Sequence changes in an antibody Fv modelled against a staphylococcal SH3 domain-containing protein

The target was an SH3 domain-containing protein from Staphylococcus, possibly a single domain of it.

Target sequence: MQVWKEGPFRIKGNEAGKLQPGTTINYDEVMLQDGHVWVGYDSFEGERLYLPVREWNGVAPPNHGVGYL

Starting Fv, numbered sequentially along each chain: VH: QVQLVQSGAEVKKPGASVKVSCKASGYTSTGDTIHWVRQAPGQGLEWIGKINPEDDETHFNQKFEDRATLTVDRSTSTVYMELSSLRSEDTAVYYCAKYTISHKVYWGQGTTVTVSS VL: DIQMTQSPSSLSASVGDRVTITCRTSGNINNRLAWYQQKPGKAPKLLIYNAKNLQDAVPSRFSGSGSGTDYTLTISSLQPEDFATYYCQHVTTTSSTFGGGTKVEIK

Predicted structure:
């Protein structure tokens, strides 16, 4: 799953890396953008990263927690 | 099952250079960085620098900027750290570490470099 | 560059004691701090990332706290396997610094 920098947007040049299936993320922000639920978290090196985790289905996840991909 | 395997121990004379390899195996994700850290006998951990293997971007501890070089061979998933103009105080165990975008850090086994006359 | 002052440099404690180790920084690091445990002859093991987040499989007796320039690692009930040296690390996208280390000895 592609991870993004500089906001919950799929902008060419803002790719920050890809996560393997089964990876967990300790997130502290939830956003709705372009019909998807995004989570925000700080990388180990302190960069703010953004990850689209699912399509919006009418129910938001908690504003912080551990996300499974 | 990320594994980092480092090259073997080195014995060098003052003024020489050493080049330590760090090969990643198992899953290789993108966006991760490779850090280099050393530890002199009986001493603490000292950060040398880091490299992003995808774009070769590097950053160094100012102490090492003039003597350390980090390079990557993407075809073998191997990062190299070269330290030049060796002195006896460069005697240490040298570690590579993979800092992931997923909150995990993986460490190599360490490479002992001994600098003696 | 951020300077990291870790204290104490060593301590002795008994099994079951509450142990606290501090890391003080020369400027605000916004919780960009990790704690490591290292045993002789081994690579460091990550315990805590982003100041307070416990790494997977790390016992819950370890916790991290603090903010700004003052950070603390706490071991709530020291165990025999906790004999080790502990390091704080500040990491940014361009730099990193380790604290000087704290050697924890079991009485």
């Amino acid at each position: 799953m592609q991870v993004w920098k500089e906001g919950p947007f799929r902008i060419k040049g803002n790719e920050a890396g890809k996560l393997q299936p089964g990876t967990t993320i300790n997130y502290d922000e939830v956003m709705l953008q372009d019909g998807h639920v995004w989570v925000g978290y700080d990388s180990f090196e302190g960069e703010r990263l953004y990850l689209p985790v699912r399509e919006w289905n009418g129910v938001a996840p908690p504003n912080h927690g551990v996300g499974y991909l | 099952q990320v594994q980092l395997v480092q090259s073997g121990a080195e014995v060098k004379k003052p003024g020489a250079s050493v080049k330590v390899s760090c090969k990643a195996s198992g899953y290789t994700s993108t966006g991760d960085t490779i850090h280099w850290v050393r530890q002199a006998p009986g001493q603490g951990l000292e950060w040398i620098g880091k490299i992003n293997p995808e774009d070769d971007e590097t950053h160094f501890n100012q102490k090492f900027e003039d003597r350390a070089t980090l390079t990557v061979d993407r075809s073998t998933s191997t990062v190299y750290m070269e330290l030049s103009s060796l002195r006896s105080e460069d005697t240490a165990v040298y570690y590579c570490a993979k800092y992931t975008i997923s909150h995990k850090v993986y460490w190599g086994q360490g490479t002992t470099v001994t600098v003696s006359s | 560059d951020i300077q990291m002052t870790q204290s104490p440099s060593s301590l002795s404690a008994s099994v079951g004691d509450r142990v606290t180790i501090t890391c003080r920084t020369s400027g605000n690091i916004n919780n960009r701090l990790a704690w490591y445990q290292q045993k002789p002859g081994k690579a460091p093991k990550l315990l805590i990332y982003n100041a307070k987040n416990l790494q997977d499989a790390v016992p819950s007796r370890f916790s991290g706290s603090g903010s700004g320039t003052d950070y603390t690692l706490t071991i709530s009930s020291l165990q025999p396997e906790d004999f080790a040296t502990y390091y704080c690390q500040h990491v940014t996208t361009t730099s990193s610094t380790f604290g000087g280390g704290t050697k924890v000895e079991i009485k």

All structures and binding outcomes are predictions from modelling, not measurements.

1. The model indicated that heavy Y99K + light D56S greatly weakened the interface relative to the parent sequence (the best design so far, replaced only when bettered). Heavy Tyr99 had rested against target Phe44, while light Asp56 only grazed target Thr24. The mutant could not be placed reliably on the target. Putting a charge beside a hydrophobic ring was a plausible cause.

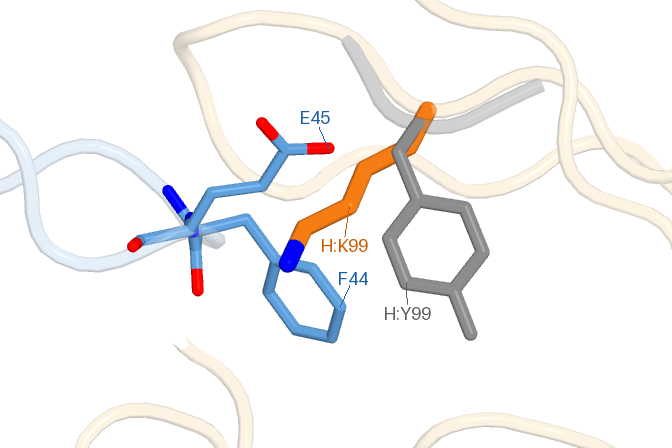
Heavy Y99K laid onto the parent pose near target Phe44 and Glu45, with the old side chain gray, the new one orange and target residues blue. Only one of the repeated predictions is pictured each time, with dashes for its possible hydrogen bonds; the text counts only contacts that most of the models share.

2. Heavy S102Q + light R32E + light T93S was a large predicted loss for binding. Light Arg32 had hydrogen-bonded to the backbone of target Gly46, light Thr93 had made a backbone bond with target Glu45, and heavy Ser102 had made only slight contact. No dependable pose emerged. The charge reversal at light 32 may have repelled this acidic stretch of the target.

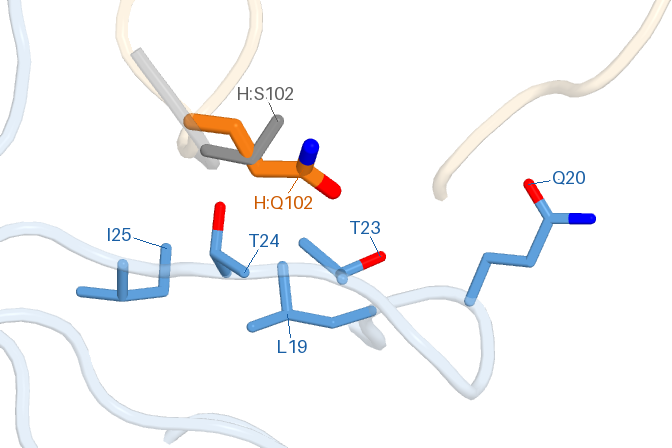
Heavy S102Q near target Leu19, Gln20, Thr23, Thr24 and Ile25.

3. Our calculations indicated that heavy S29R + T100Y strongly disfavored complex formation. Heavy Ser29 had brushed target Lys18 and Gln20, and heavy Thr100 had brushed target Phe44. The mutant's placement was uncertain. Both changes added bulk, and the arginine brought a positive charge toward target Lys18, either of which could have disturbed the fit.

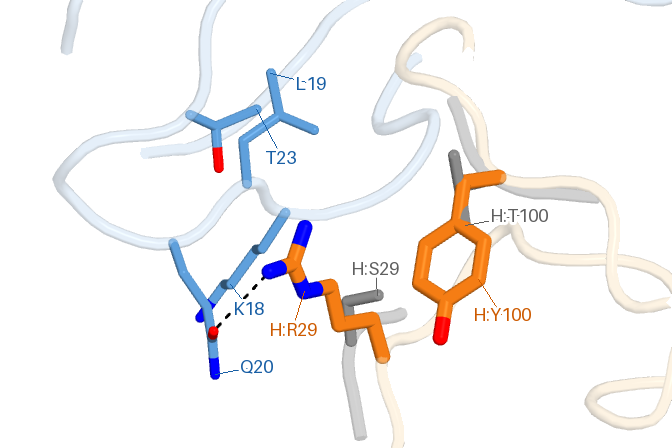
Heavy S29R + T100Y with target Lys18, Leu19, Gln20 and Thr23.

4. Following heavy S102L + heavy H103I + light D56T, the target was predicted to be bound less well than by the parent sequence. Heavy His103 had lain against target Ile25, Asn26 and Tyr41 and hydrogen-bonded to the Asn26 backbone. An isoleucine side chain cannot form that bond, although without a trustworthy pose this explanation remained tentative.

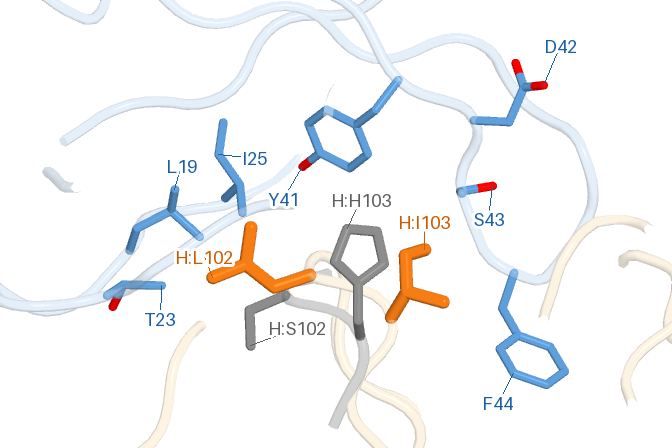
Heavy S102L + H103I with target Leu19, Ile25, Tyr41 and Phe44.

5. Here heavy I101L + light R32H kept predicted binding about steady. Heavy Ile101 had nestled among target Val3, Gly17, Leu19 and Leu49. Leucine kept Val3, Gly17 and the backbone bond to target Tyr41, but touched Ala16 in place of the two leucines. Light His32 hydrogen-bonded to target Asp42 instead of Gly46. These exchanges apparently balanced, and the parent sequence was retained.

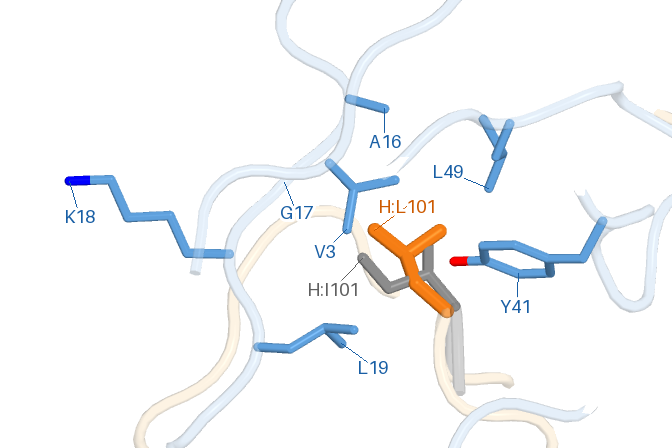
Heavy I101L among target Val3, Ala16, Gly17, Leu19 and Leu49.

6. With heavy Y99W + light Y49F in place, the binder appeared in the model to match the parent sequence. Both new rings still contacted target Phe44. Light Phe49, a framework residue, lost the hydrogen bond to target Asn26 but stayed against it, suggesting that aromatic contact mattered more than the hydroxyl. Neither change was kept.

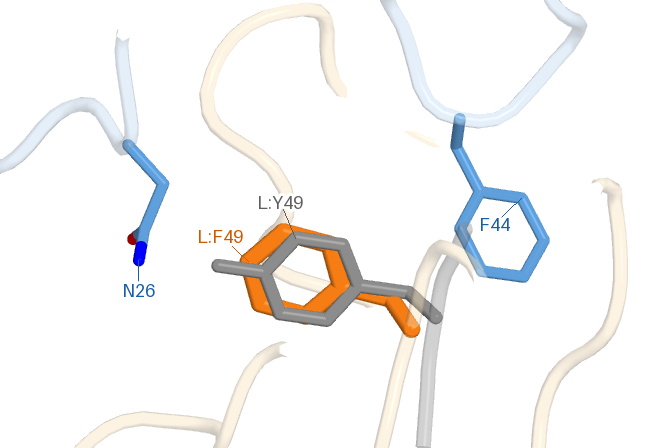
Light Y49F beside target Asn26 and Phe44.

7. The model indicated that heavy Y99F + light A34V greatly strengthened the interface, and this mutant became the parent sequence. Both positions contacted target Phe44 before and after, but the more hydrophobic pair may have enclosed its ring more snugly. Heavy His103 traded target Ile25 for Phe44 and gained a bond to the Asp42 backbone. Light Arg32 gained contact with target Glu45, while heavy Thr33 and His35 lost their hydrogen bonds to it.

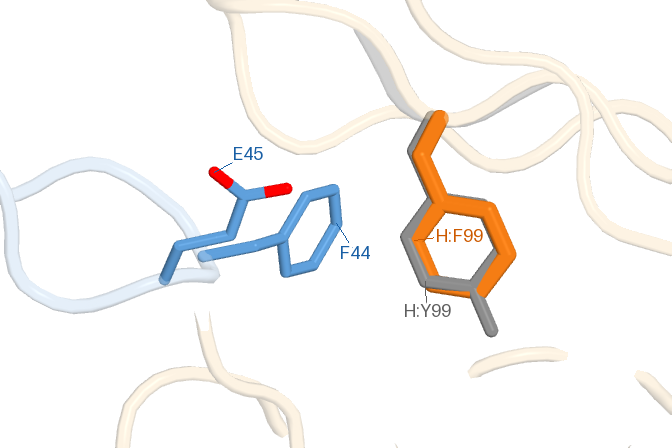
Heavy Y99F beside target Phe44 and Glu45.

8. Heavy Y27T + S29D was a predicted gain for binding, and both changes were carried forward. Heavy position 27 gave up its contact with target Gln20. Heavy Asp29, however, settled against target Leu19 and hydrogen-bonded to the Gln20 backbone, where serine had merely skimmed Lys18. Heavy Thr28 also gained a bond to Gln20. Short polar side chains seemed to suit this edge of the site.

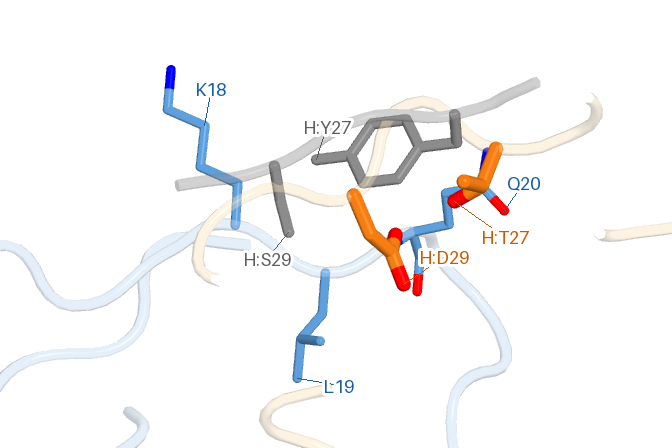
Heavy Y27T + S29D with target Lys18, Leu19 and Gln20.

9. Our calculations indicated that heavy I34M + light N30K was roughly neutral toward complex formation. Neither position made lasting contact with the target before or after. Heavy Thr28 gained a backbone bond to target Gln20, and light Tyr49 lost its bond to target Asn26. The parent sequence was unchanged.

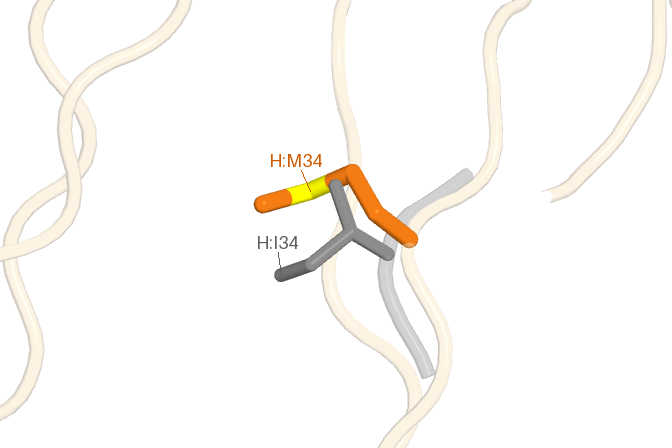
Heavy I34M, with no target residue close enough to be drawn.

10. Following heavy T30F + G31K, the target was expected to be bound worse than by the parent sequence. Heavy Thr30 had hydrogen-bonded to the backbone of target Lys18, and heavy Gly31 had lain lightly against target Ala16 and Gly17. Neither replacement held a contact, and heavy Thr28 and Asp29 lost their bonds to target Gln20. The bulkier residues probably pushed CDR-H1 away from the target.

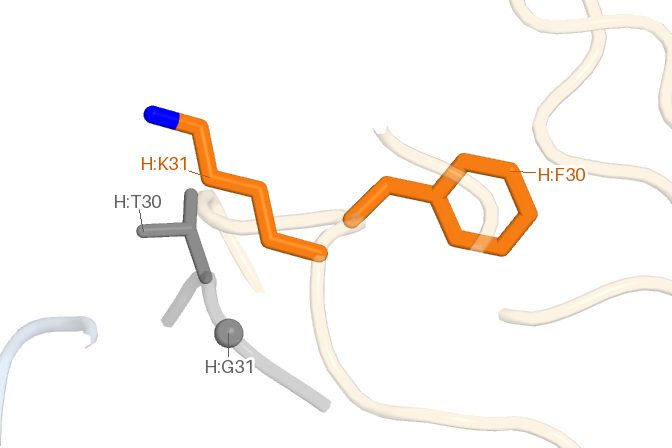
Heavy T30F + G31K, with the parent laid onto the new pose and no target residue close enough to be drawn.

11. Here heavy F99Y + K104N left computed binding about level, and it was not adopted. Heavy Tyr99 contacted target Phe44 and Glu45, while heavy position 104 stayed at the margin of Phe44. Restoring tyrosine at little apparent cost hinted that light Val34 had contributed to the gain in mutant 7, although neither change was tested alone.

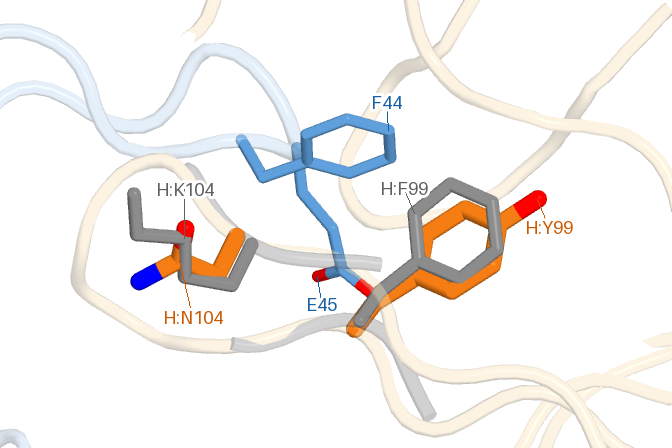
Heavy F99Y + K104N near target Phe44 and Glu45.

12. With heavy G31A + heavy I101V + light N50Q in place, the binder was predicted to underperform the parent sequence. Heavy Val101 kept target Leu49 and the backbone bond to Tyr41 but no longer reached Val3, Gly17 or Leu19, so it probably underfilled this hydrophobic patch. Heavy Ala31 and light Gln50 preserved their predecessors' contacts. Heavy Thr28 lost its bond to target Gln20, and light Tyr49 left target Phe44.

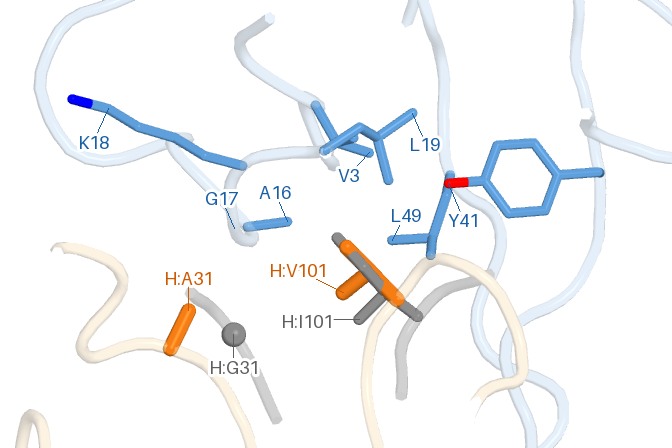
Heavy G31A + I101V with target Val3, Gly17, Leu19, Tyr41 and Leu49.

13. The model indicated that heavy I34M + heavy H35N + light N30K strengthened the interface, and all three changes entered the parent sequence. Because the other two had been neutral in mutant 9, the gain pointed to H35N, at least in their company. None of the three held a target contact, so the effect was presumably indirect. Heavy Ser102 gained a backbone bond with target Phe44, heavy Phe99 reached target Glu45, and heavy His103 moved from Phe44 back to target Ile25. Light Arg32 lost contact with Glu45, and light Tyr49 with Phe44.

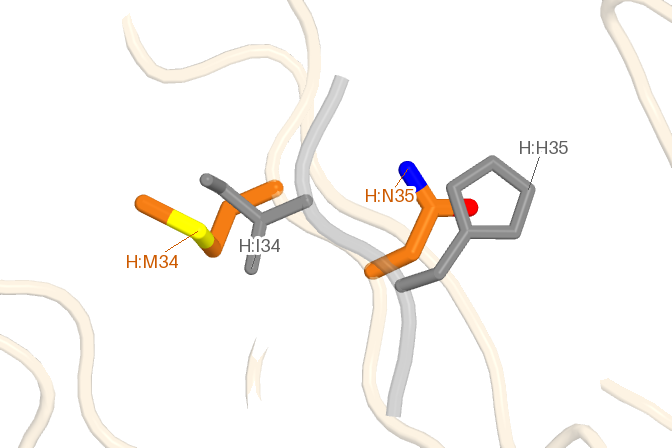
Heavy I34M + H35N, with no target residue close enough to be drawn.

14. Heavy D29W + H103Y was a large computed loss for binding. Heavy Trp29 kept none of the aspartate's contacts with target Leu19 and Gln20, and heavy Thr30 lost a backbone bond with target Lys18. Heavy Tyr103 retained most of the histidine's contacts but not its bond to the target Asp42 backbone. The loosening of CDR-H1 seemed the likelier cause.

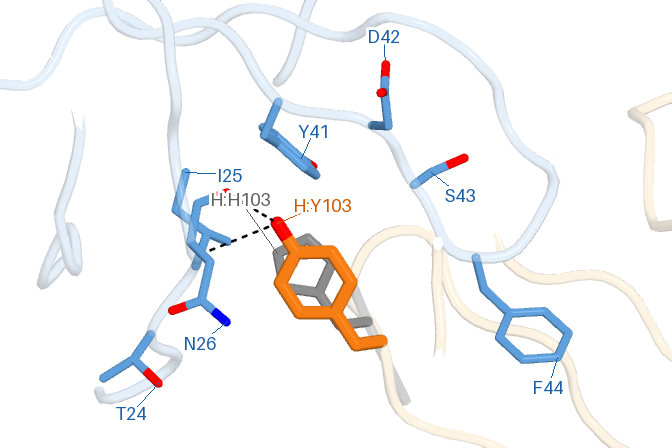
Heavy H103Y with target Ile25, Asn26, Tyr41 and Asp42.

15. Our calculations indicated that heavy F99L + light Y49W strongly disfavored complex formation. Heavy Leu99 still touched target Phe44 and Glu45, while light Trp49 replaced a hydrogen bond to target Asn26 with contact against Asn26 and Phe44. The backbone bonds from heavy Ser102 to target Phe44 and from light Asn50 to target Ser43 disappeared. Losing one ring and enlarging another may have distorted the fit around Phe44.

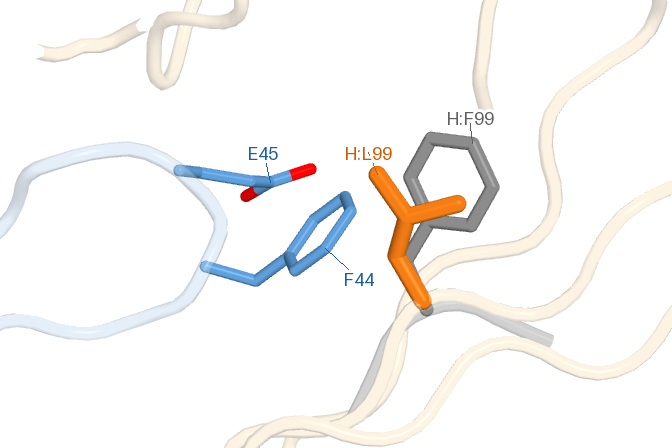
Heavy F99L beside target Phe44 and Glu45.

16. Following heavy D29Q + heavy T100Y + light V91Y, the target was predicted to be bound far worse than by the parent sequence. Heavy Asp29 had gripped target Gln20, light Val91 had rested on target Phe44 and Glu45, and heavy Thr100 had lain just beside Phe44. As in mutant 3, which shared T100Y, no reliable pose was found. The added tyrosines may have crowded the Phe44 loop.

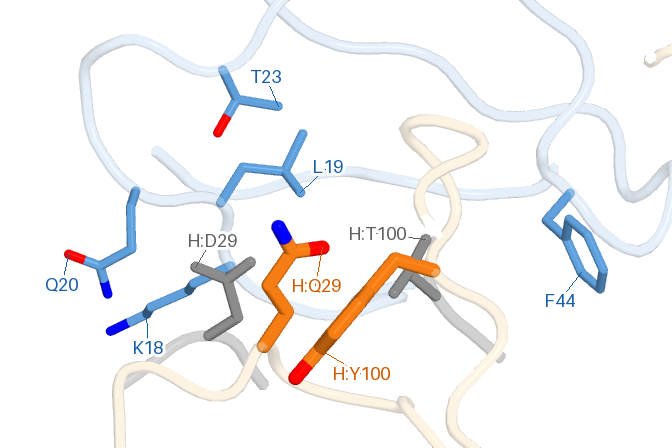
Heavy D29Q + T100Y laid onto the parent pose, with target Lys18, Leu19, Gln20 and Phe44.

17. Here heavy I101Q + heavy S102M + light T93K sharply lowered predicted binding. Heavy Gln101 hydrogen-bonded to the target Ala16 backbone but lost Val3, Gly17 and Leu19. Heavy Met102 added contacts with target Leu19, Thr23, Ile25 and Tyr41. Light Lys93 formed a salt bridge with target Glu47 but approached the like charge of target Lys5. That repulsion and the polar residue in the hydrophobic patch may have outweighed the new contacts.

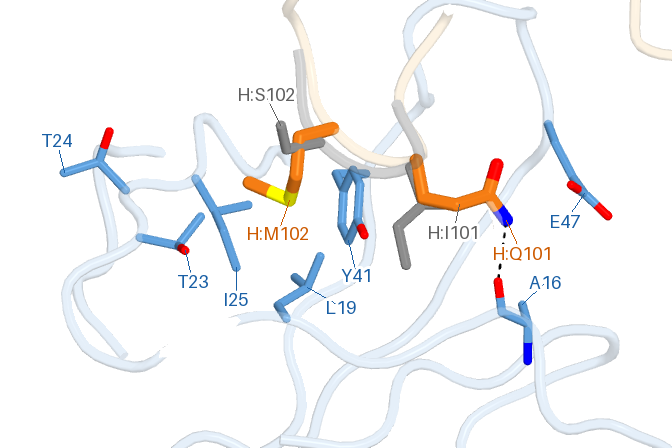
Heavy I101Q + S102M with target Ala16, Leu19, Thr23, Ile25 and Tyr41.

Mutant 13 was the best design overall, with a confidently modelled interface and far better predicted binding than the starting Fv. It carried heavy Y27T + S29D + I34M + H35N + Y99F and light N30K + A34V.

Final sequence: VH: QVQLVQSGAEVKKPGASVKVSCKASGTTDTGDTMNWVRQAPGQGLEWIGKINPEDDETHFNQKFEDRATLTVDRSTSTVYMELSSLRSEDTAVYYCAKFTISHKVYWGQGTTVTVSS VL: DIQMTQSPSSLSASVGDRVTITCRTSGNIKNRLVWYQQKPGKAPKLLIYNAKNLQDAVPSRFSGSGSGTDYTLTISSLQPEDFATYYCQHVTTTSSTFGGGTKVEIK

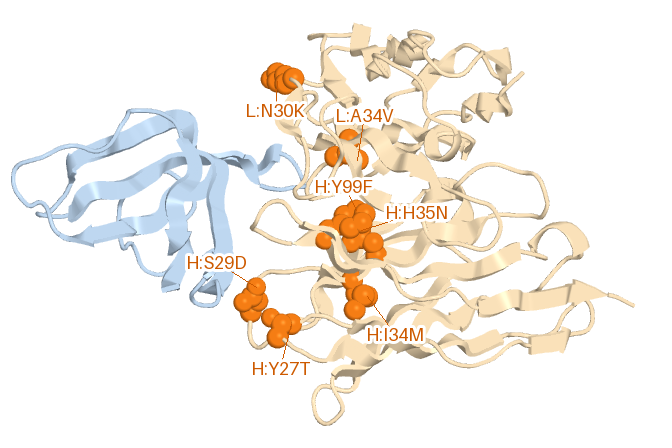
The final complex, with the target pale blue, the binder pale orange and side chains that differ from the start as orange spheres.

The predictions favored a close hydrophobic enclosure of target Phe44, built from an aromatic ring at heavy 99 and compact aliphatic residues at heavy 105 and light 34, 46 and 91. They also favored isoleucine or leucine at heavy 101, against the patch around target Val3 and Gly17. Polar contacts surrounded this core: heavy Thr28, Asp29 and Thr30 along target Lys18 to Gln20, heavy His103 bonded to the backbone of target Asn26 and Asp42, and heavy Lys50 paired with target Glu45. Asparagine was preferred at heavy 35 despite making no direct contact.

Since changes were always made in combination, the features to avoid were inferred. They were bulky residues at heavy 29 to 31, tyrosine at heavy 100, a non-aromatic residue at heavy 99, a smaller or polar residue at heavy 101, and charges placed near like charges on the target.